The target was an HTH asnC-type domain-containing protein.

Target sequence: MLDQKDHLLLKLLQDNSRISASEAGKELELSVPAASERIKKLLDGGYIKKFTVQLDSKKLGLDLTAFISVDSASSSHYKDIIVQSKKNNSVLECHSVTGEGSHLMKIRVQNSSKLESLLKEIQGWPGVVRTHTWVVLSTFKESIKLNIEMKD

Starting binder: MRRRRRRDEWMVLVYDRDGRRATLIFQDGNKMAEFHFQLSDDPEDLKKALKFLKDLPKDYGVDDVEIEDEDRRRRR

Every structure and binding effect described here was computed rather than measured.

## Trial 1: Arg3 and Asp55

With binder arginine 3 changed to phenylalanine and aspartate 55 to serine, the design was predicted to bind worse. Arg3, in a loop, had formed a salt bridge with target Glu116, whereas Phe3 found no lasting partner. On the binder's helix, Ser55 gained a hydrogen bond to target Ser112, perhaps too little compensation. The starting design remained the current lead.

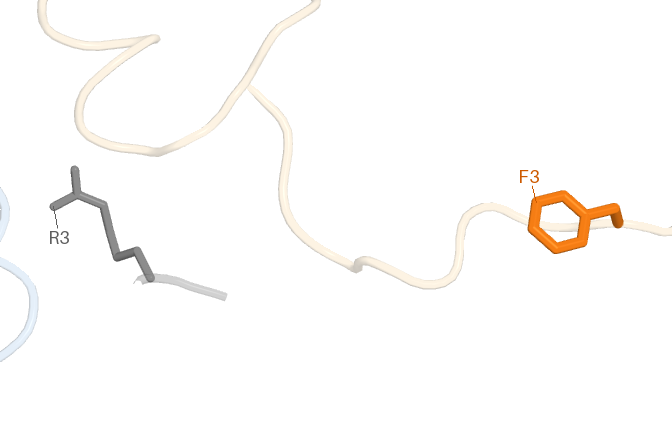
Arginine 3 to phenylalanine, with the old binder overlaid on the new pose: old side chain gray, new orange, and target residues, blue elsewhere, too distant to draw. Dashes in these pictures mark polar contacts in a single prediction; only those that persist from model to model count as bonds in the text.

## Trial 2: Asp59

Changing aspartate 59 to glutamine undermined the predicted interaction. This helix position still lay against target Ser112, Ser113 and Glu116, but its hydrogen bond to Ser112 disappeared, as did a salt bridge between binder Glu34 and target Arg130. Whether either loss caused the decline was unclear.

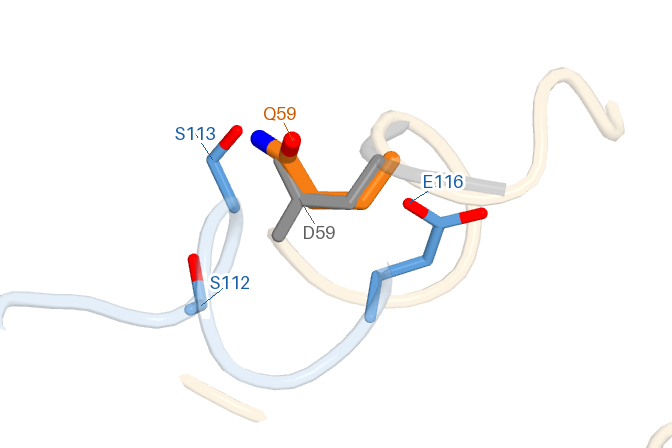
Aspartate 59 to glutamine, beside target Ser112, Ser113 and Glu116.

## Trial 3: Ala33

Our model suggested that changing alanine 33 to threonine enhanced recognition of the target. Ala33, on the binder's third strand, had only grazed target Gln123 and Thr131. Thr33 hydrogen-bonded to Gln123, and binder Phe35 gained contact with target Leu115. Threonine offers a hydroxyl and a branched shape suited to strands, and both may have helped. This variant became the current lead.

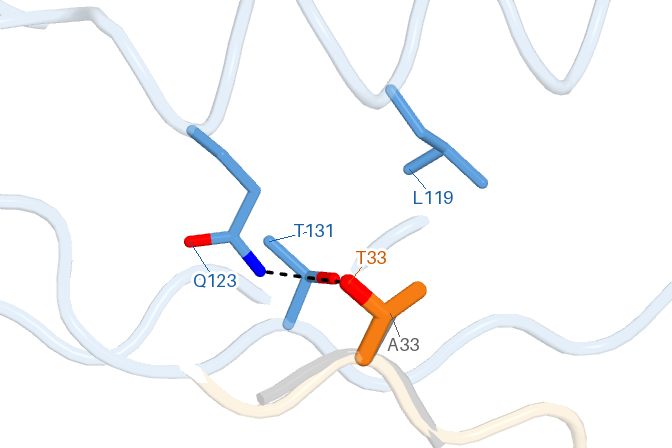
Alanine 33 to threonine, with target Leu119, Gln123 and Thr131.

## Trial 4: Tyr60

For the tyrosine 60 to isoleucine variant, predicted binding was far worse. Both side chains reached from the helix to target Glu116, but binder Phe35 lost its packing against target Leu115, and binder Asp59 against target Ser112. The larger aromatic side chain may have supported the surrounding interface.

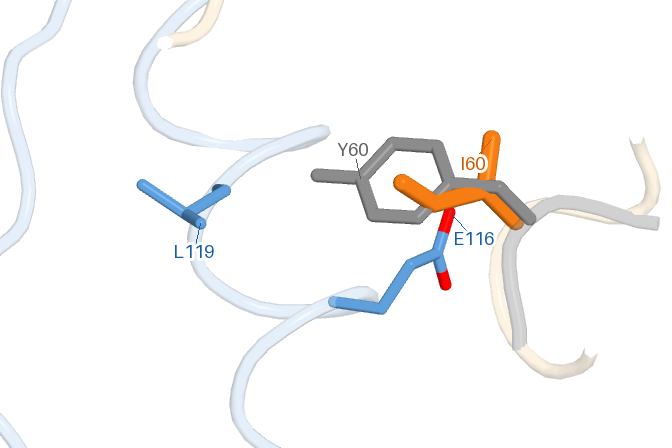
Tyrosine 60 to isoleucine, near target Glu116 and Leu119.

## Trial 5: His36 and Phe52

Changing histidine 36 to tyrosine and phenylalanine 52 to aspartate severely undermined the modelled interaction. On the third strand, His36 had engaged target His132, Thr133 and Trp134; on the helix, Phe52 had rested against target Leu64, Ser112, Val135 and Leu137. The variant could not be placed reliably, so its contacts were unknown. A charge on that largely hydrophobic patch was plausibly costly, although neither change was tested alone.

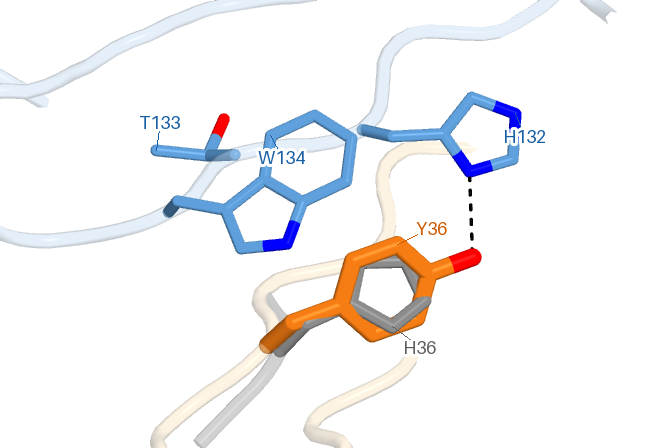
Histidine 36 to tyrosine, with target His132, Thr133 and Trp134.

## Trial 6: His36 and Lys48

The model indicated that changing histidine 36 to leucine and lysine 48 to arginine greatly hindered recognition. Leu36 kept the backbone bond to target Thr133 and contact with Trp134, but no longer bonded to or packed against target His132. On the helix, Arg48 traded a hydrogen bond to the backbone of target Leu137 for one to Ser138. Either loss may have outweighed the packing gained by binder Thr33 and Phe37.

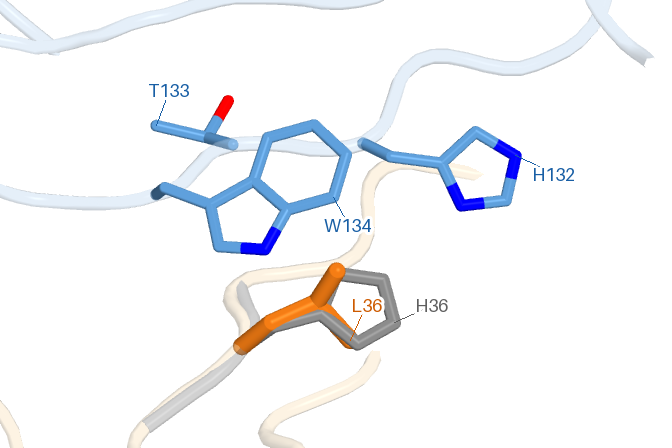
Histidine 36 to leucine, with target His132, Thr133 and Trp134.

## Trial 7: Met32

The methionine 32 to leucine variant was predicted to bind much like the current lead, and was not kept. Both strand residues leaned on target Arg130 and hydrogen-bonded through their backbone to target Gln123, Val129 and Thr131. That reliance on backbone atoms probably explained the tolerance.

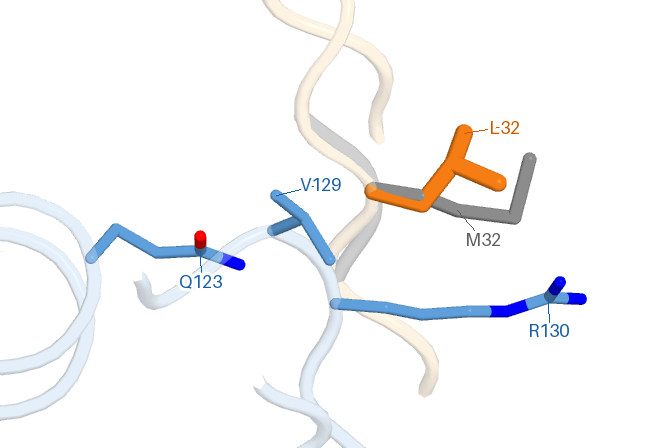
Methionine 32 to leucine, beside target Gln123, Val129 and Arg130.

## Trial 8: Asn30 and Lys31

With asparagine 30 changed to glycine and lysine 31 to glutamate, the computed interaction was greatly weakened. Loop position 30 hardly reached target Val129 in either form. On the strand, Glu31 still touched target Gln123 but lost lysine's hydrogen bonds to the target backbone at Gln123 and Val128. Glutamate cannot donate such bonds, a likely cost, though glycine's flexibility may have contributed.

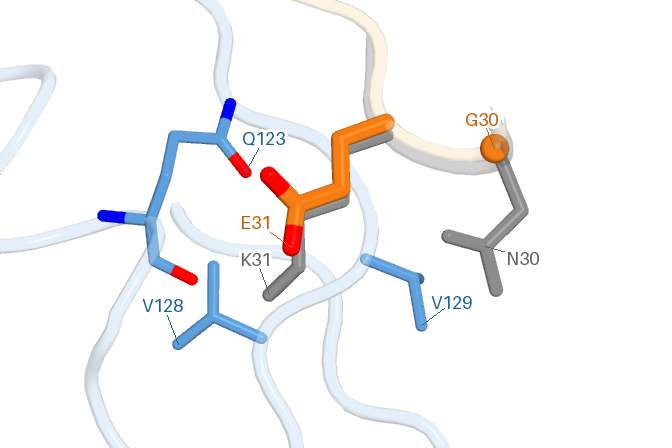
Lysine 31 to glutamate and asparagine 30 to glycine, with target Gln123, Val128 and Val129.

## Trial 9: Phe35 and Asp59

Our model suggested that changing phenylalanine 35 to tyrosine and aspartate 59 to asparagine hindered recognition. Tyr35, on the strand, retained contact with target Leu115, Leu119 and Thr133. Asn59 hydrogen-bonded to target Ser112 but lost the packing there and the bond to the backbone of target Ser113. A hydroxyl near the leucines may have been unfavorable, but the two effects could not be separated.

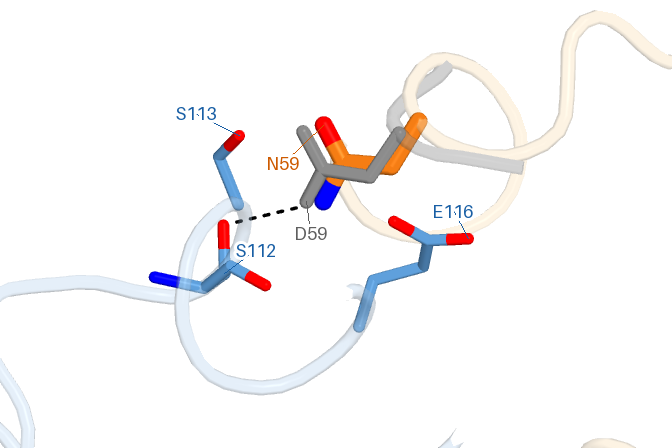
Aspartate 59 to asparagine, beside target Ser112, Ser113 and Glu116.

## Trial 10: Lys31

For the lysine 31 to tyrosine variant, predicted binding was worse. The ring spread across target Gln123, Val128, Val129 and Thr131, and binder Tyr31 and Thr33 both hydrogen-bonded to Thr131. However, lysine's bonds to the target backbone vanished, along with the bond from binder Met32 to Gln123. The original bonds were apparently worth more than broader contact.

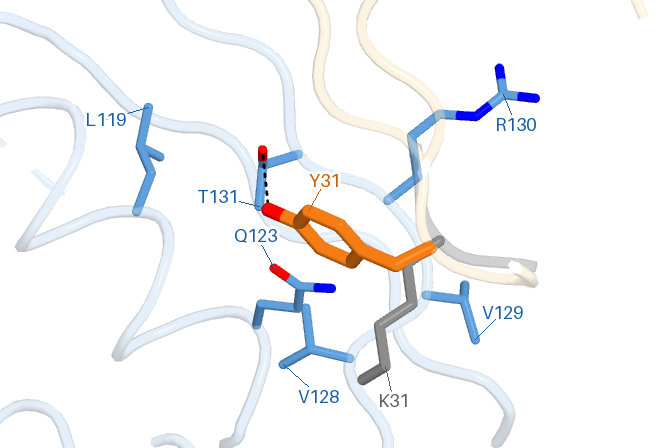
Lysine 31 to tyrosine, among target residues including Gln123, Val128, Val129 and Thr131.

## Trial 11: Glu34 and Leu56

Changing glutamate 34 to lysine and leucine 56 to glutamine sharply undermined the predicted interaction. On the strand, Lys34 replaced the salt bridge to target Arg130 with neighboring positive charges, and lost a hydrogen bond to target His132. Helix position 56 only brushed target Ser112 either way, while binder Phe35, Phe52 and Asp59 lost or shifted packing. Repulsion, a disturbed helix, or both could have been responsible.

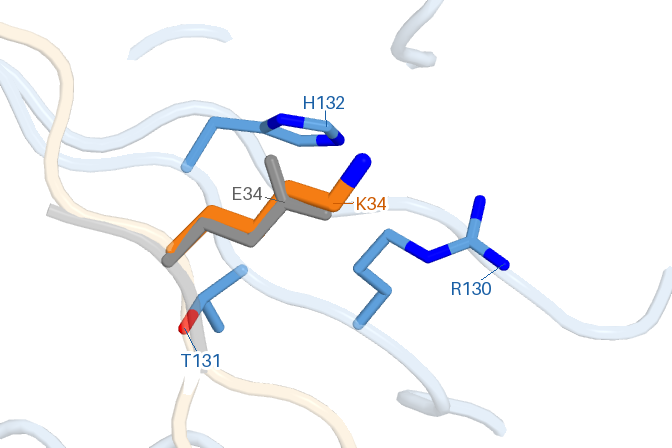
Glutamate 34 to lysine, with target Arg130, Thr131 and His132.

## Trial 12: Glu34 and Phe52

In the model, changing glutamate 34 to isoleucine and phenylalanine 52 to leucine enhanced recognition. Ile34 gave up the salt bridge but packed against target Arg130 and His132, preserving the backbone bonds to target Thr131 and Thr133. Leu52 kept only target Val135 of phenylalanine's partners. Isoleucine's nonpolar surface and preference for strands may have helped, but the gain belonged to the pair. Both changes joined Thr33 in the current lead.

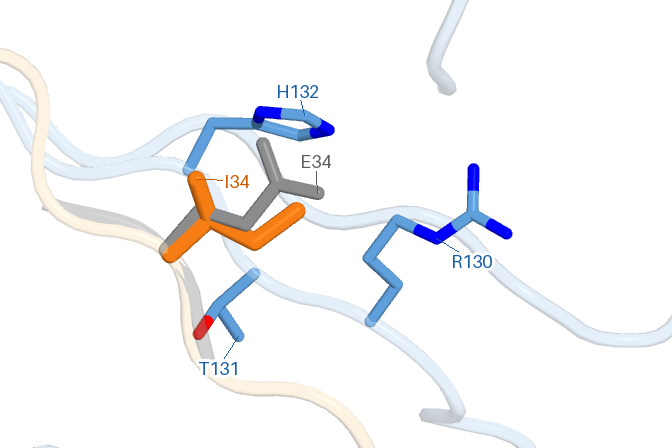
Glutamate 34 to isoleucine, with target Arg130, Thr131 and His132.

## Trial 13: Asp55

The aspartate 55 to leucine variant was expected to bind worse. Old and new helix residues alike only skimmed target Ser112, so the contacts did not explain the decline.

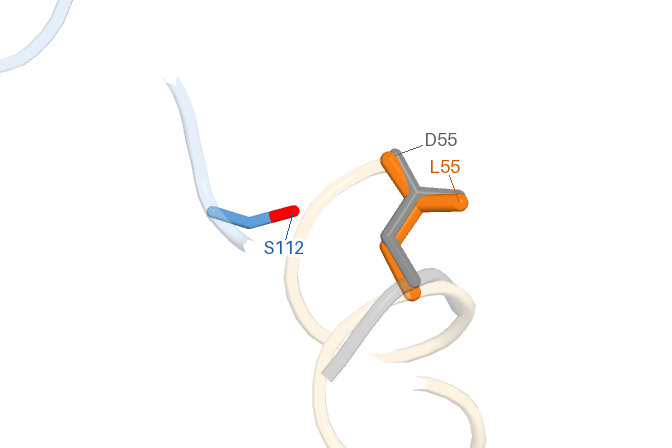
Aspartate 55 to leucine, near target Ser112.

## Trial 14: Met32

Changing methionine 32 to glutamine left the predicted interaction essentially undisturbed. The backbone bonds persisted, while the side chain exchanged packing against target Arg130 for a hydrogen bond to it, apparently an even trade. The current lead kept methionine.

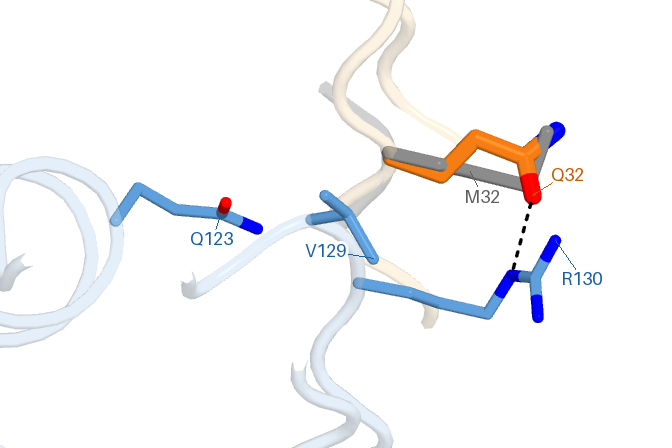
Methionine 32 to glutamine, beside target Gln123, Val129 and Arg130.

## Trial 15: Glu66

Our model suggested that changing glutamate 66 to aspartate did not appreciably affect recognition. Neither residue, on the binder's fourth strand, maintained contact with the target, and the change was dropped.

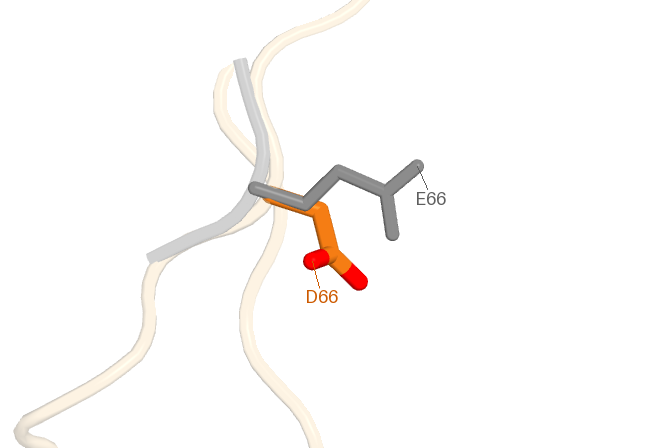
Glutamate 66 to aspartate, with no target residue near enough to draw.

## Trial 16: Met1

For the methionine 1 to serine variant, predicted binding was about the same. This terminal loop position had no consistent target partner before or after, and the current lead stood.

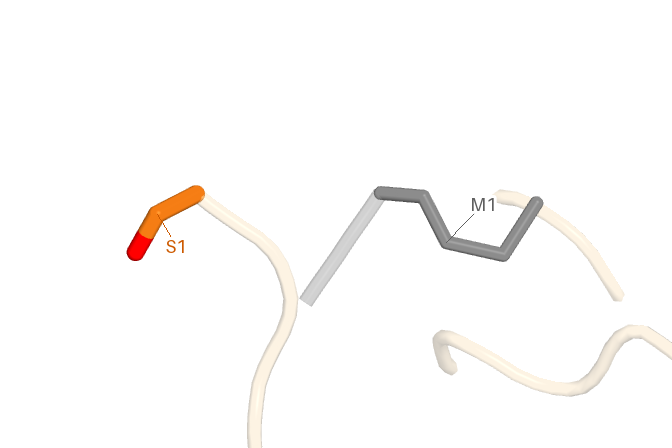
Methionine 1 to serine, with the old binder overlaid on the new pose and no target residue in range.

## Trial 17: Asp55 and Tyr60

Changing aspartate 55 to threonine and tyrosine 60 to alanine weakened the computed interaction. Position 55 stayed at the fringe of target Ser112. Ala60 scarcely reached target Glu116, and binder Asp59 again lost its packing against Ser112. This fitted a supporting role for tyrosine, though Thr55 may have shared responsibility.

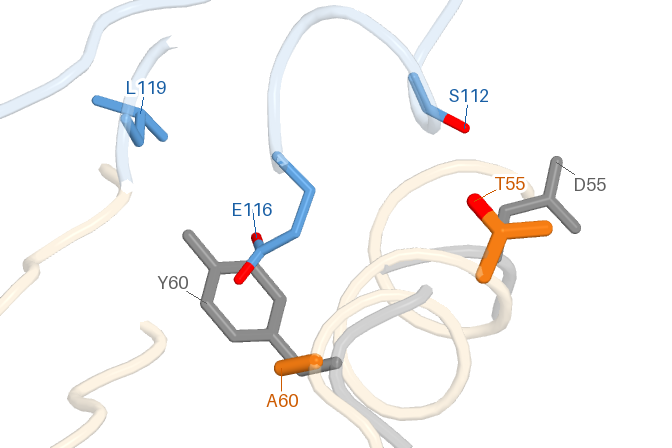
Tyrosine 60 to alanine and aspartate 55 to threonine, with target Ser112, Glu116 and Leu119.

## Trial 18: Met32 and Asp59

The model indicated that changing methionine 32 to glutamine and aspartate 59 to leucine left recognition about the same. Gln32 both packed against and hydrogen-bonded to target Arg130, and binder Lys31 gained contact with target Val129. Leu59 lost aspartate's hydrogen bonds but still lay against target Ser112, Ser113 and Glu116, suggesting that those bonds were dispensable here or compensated for. Neither change was kept.

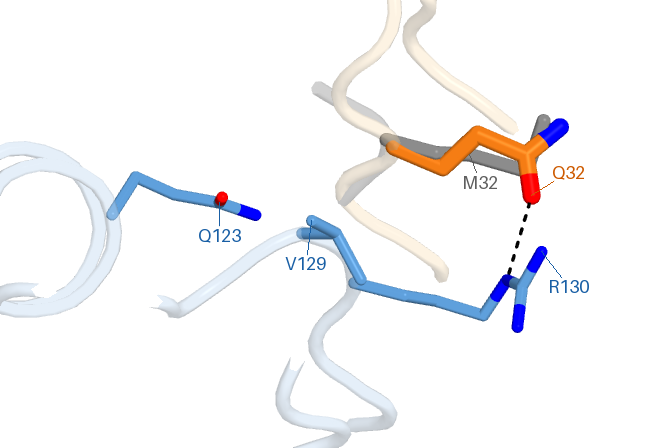
Methionine 32 to glutamine, with target Gln123, Val129 and Arg130.

## The resulting design

The best design combined alanine 33 to threonine, glutamate 34 to isoleucine and phenylalanine 52 to leucine. It had a confidently modelled interface and was predicted to bind far better than the start.

Final binder: MRRRRRRDEWMVLVYDRDGRRATLIFQDGNKMTIFHFQLSDDPEDLKKALKLLKDLPKDYGVDDVEIEDEDRRRRR

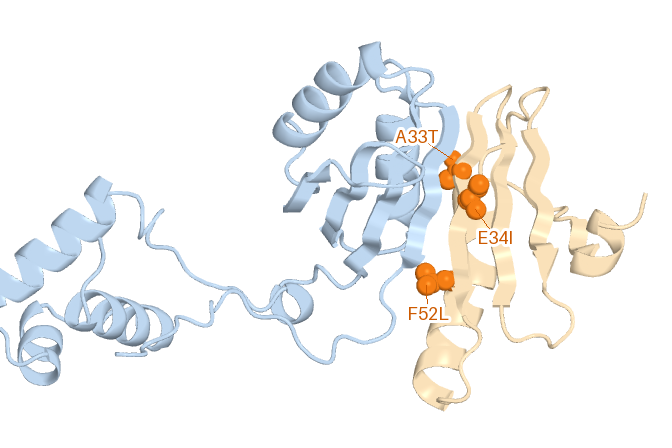
The final complex, with the target pale blue, the binder pale orange and the changed side chains as orange spheres.

The predictions favored a binder strand whose backbone at positions 32, 34 and 36 paired with target Val129, Thr131 and Thr133. Along it, they favored lysine at 31 to bond with the target backbone, threonine at 33 to reach target Gln123, phenylalanine at 35 against the target's leucines, and histidine at 36 beside target His132 and Trp134. Support for the last two came only from paired changes. Position 32 accepted methionine, leucine or glutamine, and hydrophobic Ile34 was favored together with Leu52.

On the binder's helix, Asp45, Lys48 and Ala49 covered target Leu137, and Leu52 met target Val135. The predictions preferred aromatic Tyr60 against target Glu116 and aspartate at 55, while 59 accepted aspartate or, alongside Gln32, leucine. They argued against tyrosine at 31, glutamine at 59 and smaller side chains at 60 and, less certainly, against removing Arg3 or placing a negative charge at 31 or 52 or a positive one at 34.